The target is a BrnT family toxin from a Chloroflexota bacterium.

Target sequence: MSRYDWDQEKARVNLAKHGVSFEDAETVPGSGLARWAPDPLGHNDSARFVITGYSARGVLLVVVTSEHGPRPRIISARRATKREQHAYEARP

Starting minibinder: MSEKEVKEAEEALEELKKFLYENLPKAFAERMIEKIAKIRNPKEKLAQIAFSRRAVLEYKARRQ

A model of the two together, with the target as the first chain:
Amino acid sequence: MSRYDWDQEKARVNLAKHGVSFEDAETVPGSGLARWAPDPLGHNDSARFVITGYSARGVLLVVVTSEHGPRPRIISARRATKREQHAYEARP
Amino acid sequence: MSEKEVKEAEEALEELKKFLYENLPKAFAERMIEKIAKIRNPKEKLAQIAFSRRAVLEYKARRQ
């Protein structure tokens, strides 16, 4: 069972817009190398994070999640830019 | 895995927990701690601890 929930319409729009499925995006947060940054746009009770990491398909993704409540949700996902990939690979 | 490196990583994690609770809402802090605690490799854990500290400082700066 998937650890993340999402709105199916948002997943469809995200795939059309960014070429990234939420099925692939949900493989990112569980990676031990994924980097989690709290999203300043998140509210205290939403615990929104920006998570950067390689997906199970080997694509470096930037995934926004809402981590509130018993089941976290994927809000959006996209491929990292080249600048973001440089930053990800350069940092320990 | 070196016993020294494992101990260093666990001590760093305990220090980070205090920092997280002091600087983030509880929901953010608990989720970050949960993620980092699952990292088994001490070098990877230390790297994520360092990244997390910087990410929290950036978060605070951007919310002000």

All structures and binding effects here are computed rather than measured, and may be mistaken.

What happens with K35H and E44I, when binder K35 touches target W36 and hydrogen-bonds to the G32 backbone, and binder E44 rests on target L33? Predicted affinity rises sharply, making this mutant the running best. H35 hydrogen-bonds to target W36 and the A34 backbone, while I44 gives target L33 a nonpolar partner. Either substitution could explain the gain.

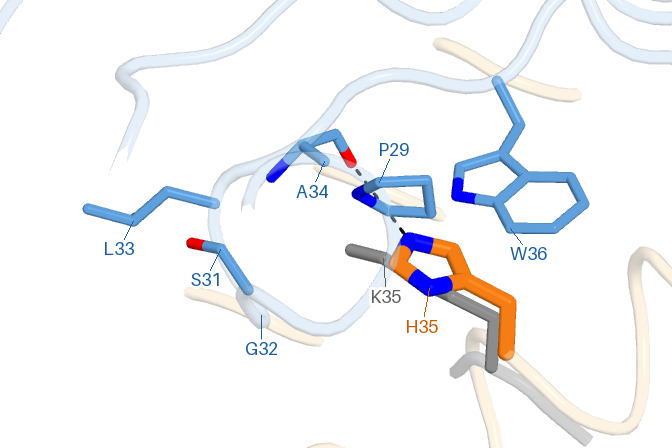
K35H near target G32, A34 and W36, with the old side chain gray, the new one orange and target residues blue. Dashes in these pictures mark polar contacts in a single prediction; a bond that most other predictions lack is treated as absent in the text.

How does I39R fare in the binder loop, where isoleucine lies against target G32? It is expected to hurt badly. Arginine still reaches G32, but binder Q48 loses its hydrogen bond to the target L33 backbone, suggesting that the long, charged side chain disturbs its neighbors.

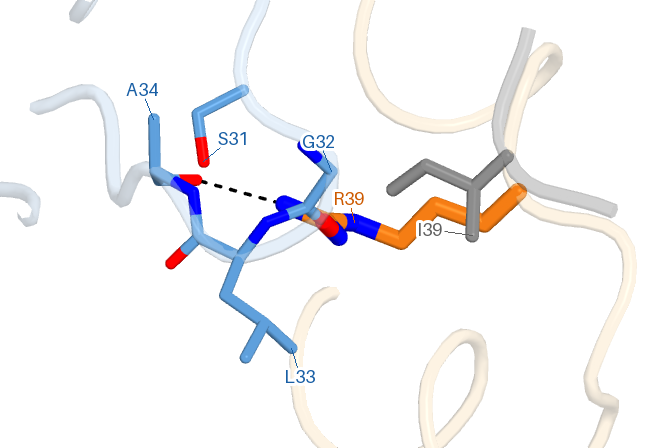
I39R beside target G32 and L33.

What about I39K at that same G32 contact, with R62D where the binder meets target P40? This mutant underperforms in silico. K39 bonds to the backbone of target S31 and G32, and D62 stays on P40, but binder Q48 and R63 lose hydrogen bonds to the target backbone. Those losses may outweigh the additions.

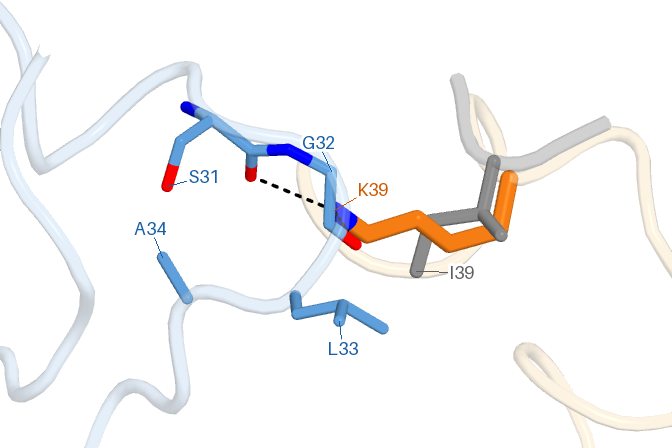
I39K beside target S31 and G32.

Binder E34 forms a salt bridge with target R3, A47 touches target P92, and F51 covers target R35 and A37, so what do E34K, A47T and F51L do? Predicted affinity falls steeply. T47 keeps its contact, L51 loses target A37, and K34 puts a positive charge beside target R3. Repulsion is a plausible cause, though it is not tested alone.

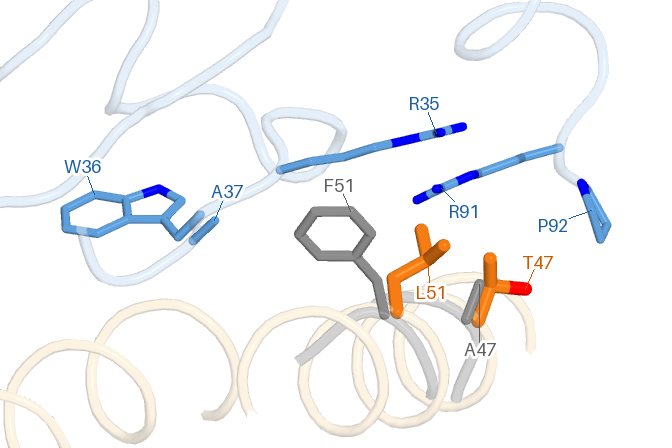
F51L and A47T near target R35, A37 and P92.

What comes of F28W, I39M and A55P, where F28 nestles among target P38, G42, A47 and F49, and the others touch target G32 and A37 respectively? The mutant is far less likely to bind, by the model. W28 adds hydrogen bonds to the backbone of target H43 and N44, and the other two keep their partners, so the contacts offer little explanation. Proline may strain the binder's third helix, or tryptophan may fit awkwardly.

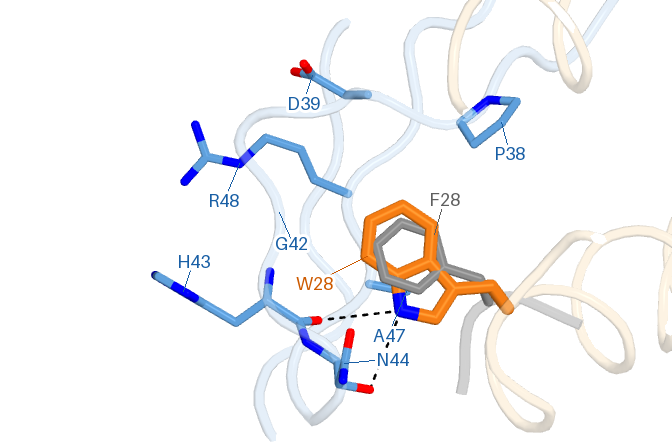
F28W among target P38, G42, H43 and N44.

How do M1P, R62A and R63K play out, given that M1 has no steady partner, both arginines touch target P40, and R63 bonds to the backbone of target P40 and G42? The combination is predicted to be advantageous and joins the running best. The contacts are unchanged and do not explain why.

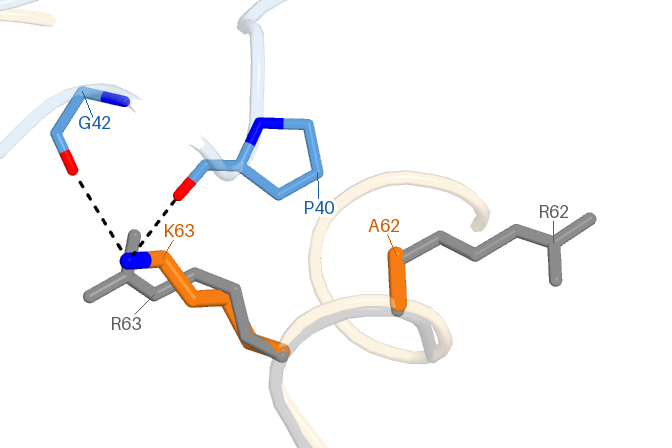
R62A and R63K beside target P40 and G42.

Does F51N, which removes the ring lying over target R35 and A37, make a difference? It is predicted to be tolerated, with no clear gain, so F51 stays. N51 keeps the target R35 contact and gives up A37, suggesting that the ring is dispensable.

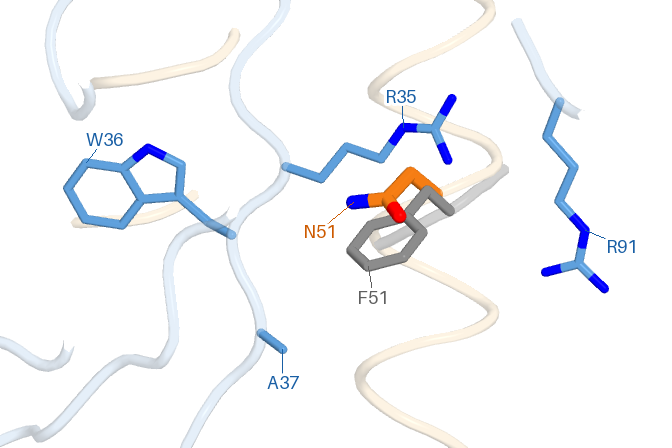
F51N near target R35 and A37.

What if A47F replaces an alanine that grazes target P92, while R54N removes a positive charge near target R91? The pair is expected to hurt. F47 reaches target R35 and P92, N54 has no steady partner, and binder F51 slips off target A37. The added ring may crowd F51, a helical turn away.

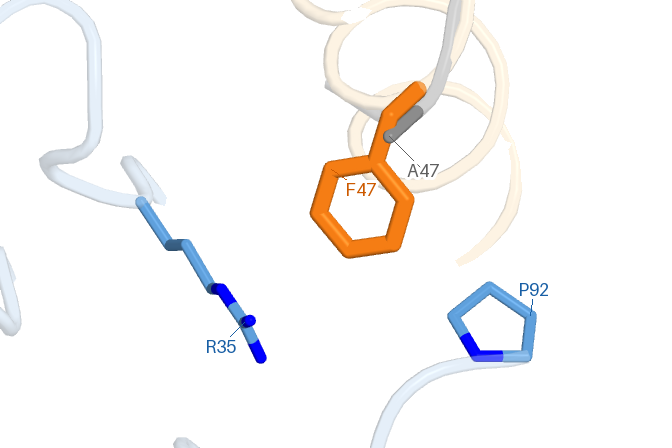
A47F near target R35 and P92.

Where do F51T and V56N lead, with F51 on target R35 and A37, and V56 just brushing target P38? Predicted affinity falls a long way, and the model cannot place the binder reliably. Since asparagine is tolerated at 51, losing the ring is unlikely to be the whole story. Both new residues are poor helix formers and together may weaken the third helix.

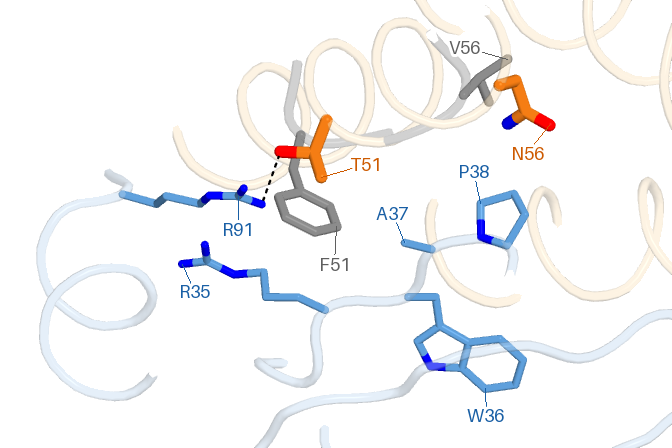
F51T and V56N with target R35, A37 and P38.

What follows from F28D, in the niche lined by target P38, G42, A47, R48 and F49, along with A62M at target P40? The pair is predicted to be severely damaging, and the binding geometry becomes uncertain. Putting a charge in a largely nonpolar niche is the likelier cause, although A62M may contribute.

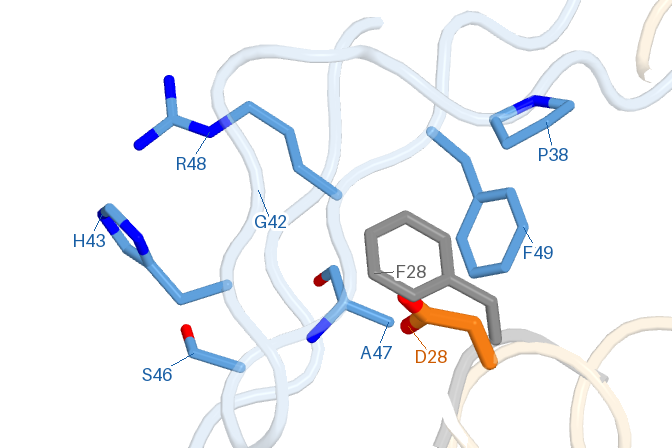
F28D overlaid on the earlier design's pose, near target P38, A47 and F49.

Binder Y59 stretches across target P38, D39 and P40, so how does Y59T compare? It underperforms heavily in silico. T59 touches target P40 and bonds to the P38 backbone, but the D39 contact goes, as do some elsewhere. A small polar group probably cannot replace the ring's broad surface.

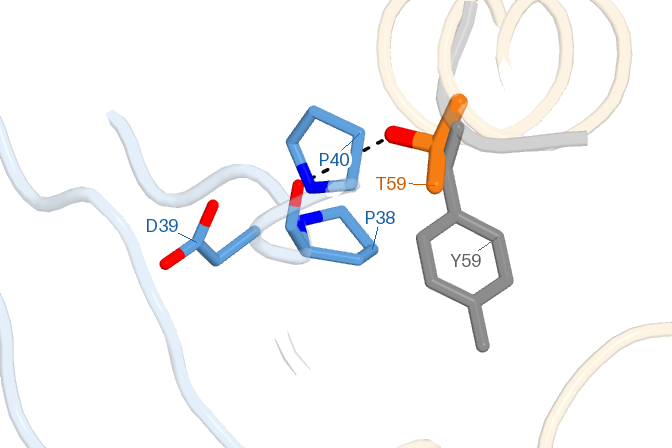
Y59T against target P38, D39 and P40.

What about Y59R on that same stretch, with P25N at the contact with target N44 and R54E near target R91? By the model, this mutant is much less likely to bind. No dependable arrangement emerges, so any attraction between E54 and target R91 is unconfirmed. Losing the tyrosine may again be costly, but the substitutions cannot be separated.

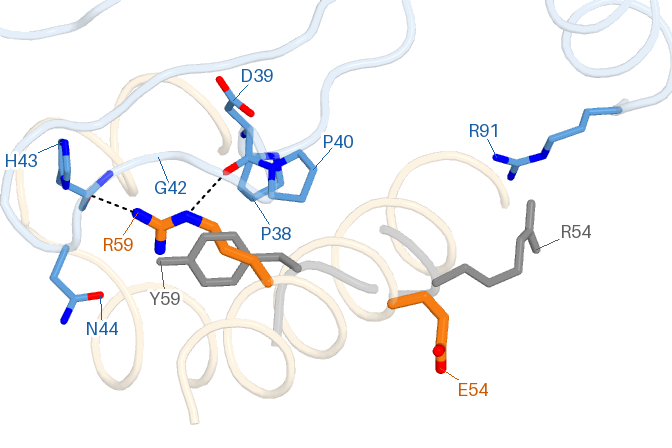
Y59R and R54E with target P38, P40 and R91.

What does R31K do to a position that touches target W36 and F49, hydrogen-bonds to Y4 and forms a salt bridge with E67? Predicted affinity holds about level, and R31 is retained. Lysine touches only target F49 and E67, so arginine's polar bonds seem to add little overall.

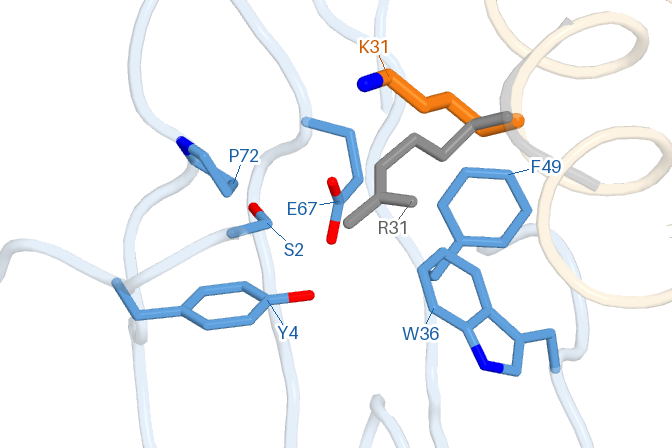
R31K near target Y4, W36, F49 and E67.

How does H35Q fare, when the histidine sits against target G32, A34 and W36 and hydrogen-bonds to the latter two? It is predicted to be damaging. Q35 touches W36 without those bonds, and binder Q48 loses backbone bonds nearby. A flexible amide may hold this region less precisely than a ring.

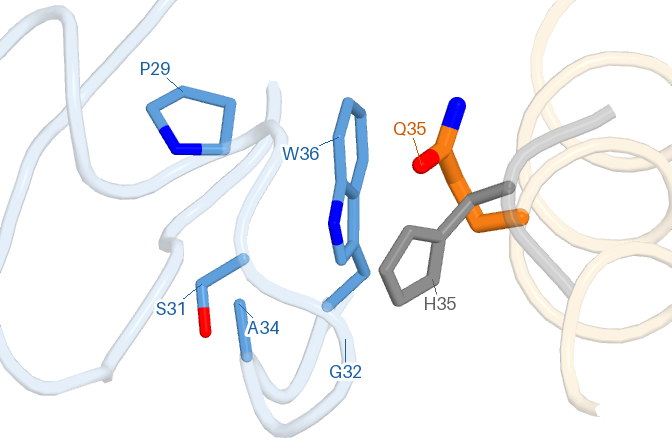
H35Q beside target G32, A34 and W36.

What does a hydroxyl change when F28Y adds it to the ring among target P38, G42, A47, R48 and F49? The substitution is expected to help and enters the running best. Y28 keeps most of the packing and hydrogen-bonds to the backbone of target D39, G42 and R48. It probably satisfies polar groups that phenylalanine cannot.

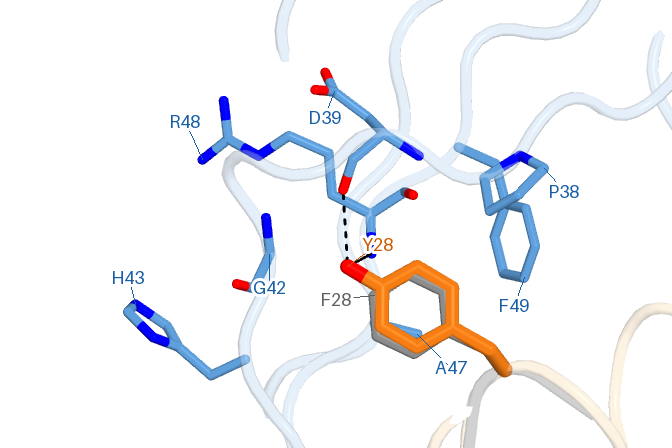
F28Y among target P38, D39, G42, R48 and F49.

And H35M, which offers a nonpolar chain where histidine bonds to target A34 and W36? Predicted affinity falls. M35 keeps only a contact with W36, and binder E34 loses its salt bridge to target R3. As with glutamine, histidine's shape and hydrogen bonds appear to be missed.

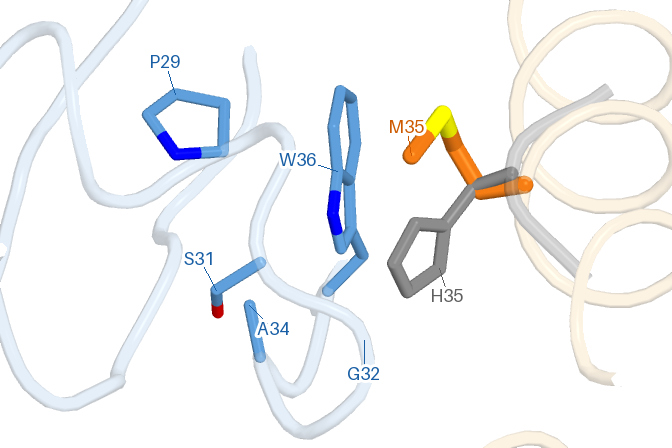
H35M beside target A34 and W36.

How does Y28W compare with the tyrosine and its bonds to target D39, G42 and R48? It underperforms in silico. W28 bonds to the target H43 backbone instead and loses contact with F49. The larger ring likely cannot sit as tyrosine does.

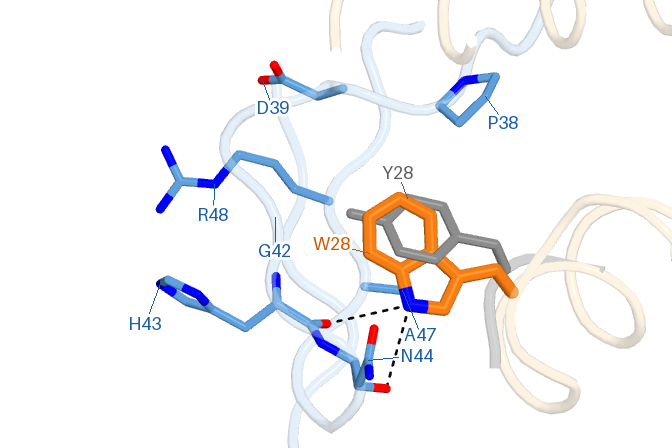
Y28W among target D39, G42, H43 and R48.

What do E34D and Q48W bring, when binder E34 pairs with target R3 and binder Q48 hydrogen-bonds to the backbone of target G32, L33 and A34? They are expected to hurt greatly, and the binder's placement is too uncertain to read new contacts. Tryptophan probably cannot reproduce the bonds of glutamine's amide, and the shorter aspartate may struggle to reach target R3. Either could be responsible.

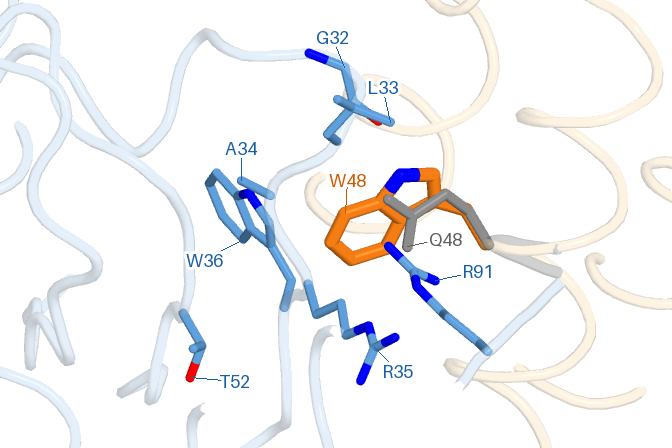
Q48W overlaid on the earlier design's pose, near target G32, L33 and A34.

What if Y28H puts a smaller ring where tyrosine bonds to target D39, G42 and R48, while P25K replaces the proline against target N44? The model rates this mutant less likely to bind. H28 keeps the backbone bond to target R48 but not those to D39 and G42, and K25 only skims target N44. Either loss could matter.

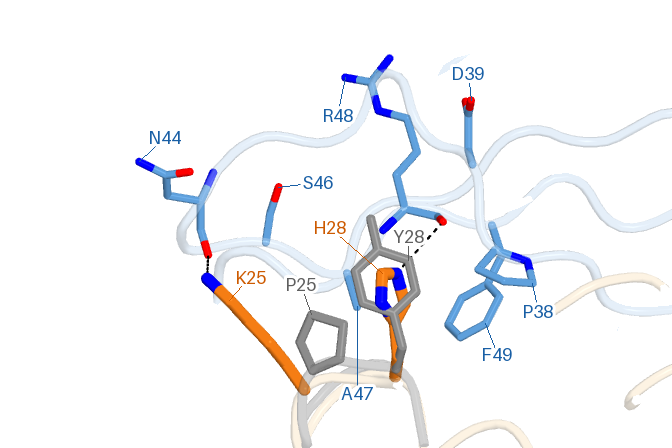
Y28H and P25K near target D39, N44, R48 and F49.

The best design overall carries M1P, F28Y, K35H, E44I, R62A and R63K. It far outperforms the starting minibinder in silico, and its interface is predicted with confidence.

Final minibinder: PSEKEVKEAEEALEELKKFLYENLPKAYAERMIEHIAKIRNPKIKLAQIAFSRRAVLEYKAAKQ

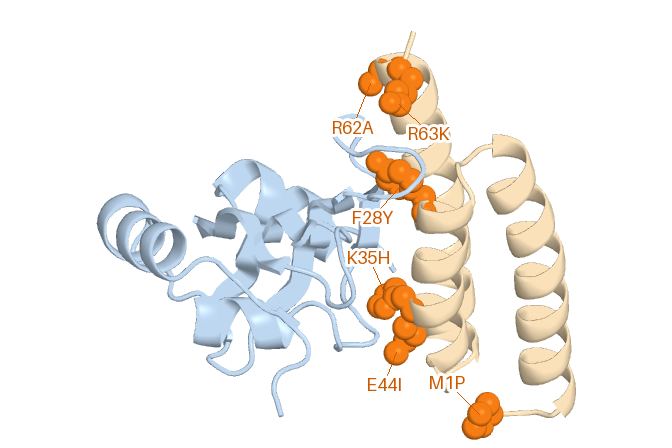
The final complex, with the target pale blue, the binder pale orange and the side chains that differ from the start as orange spheres.

The predictions favor a binder that covers the target from G32 to G42, combining ring packing with hydrogen bonds to the backbone. At binder position 28 they prefer tyrosine, which fits against target P38, A47 and F49 while bonding to nearby backbone groups. Position 35 does best with histidine against target A34 and W36, and position 59 with tyrosine's broad ring across target P38 to P40. Isoleucine suits position 39 better than arginine. Glutamine at 48, glutamate at 34 facing target R3, and a nonpolar residue at 44 on target L33 also look worth keeping, though none is tested alone.

There is more latitude at binder positions 31 and 51, where lysine and asparagine respectively are predicted to be tolerated. The model argues against tryptophan at 28, glutamine or methionine at 35, and a small polar residue at 59. With less certainty, it also disfavors a negative charge at 28, bulky rings at 47 or 48, and poor helix formers at 55 or 56.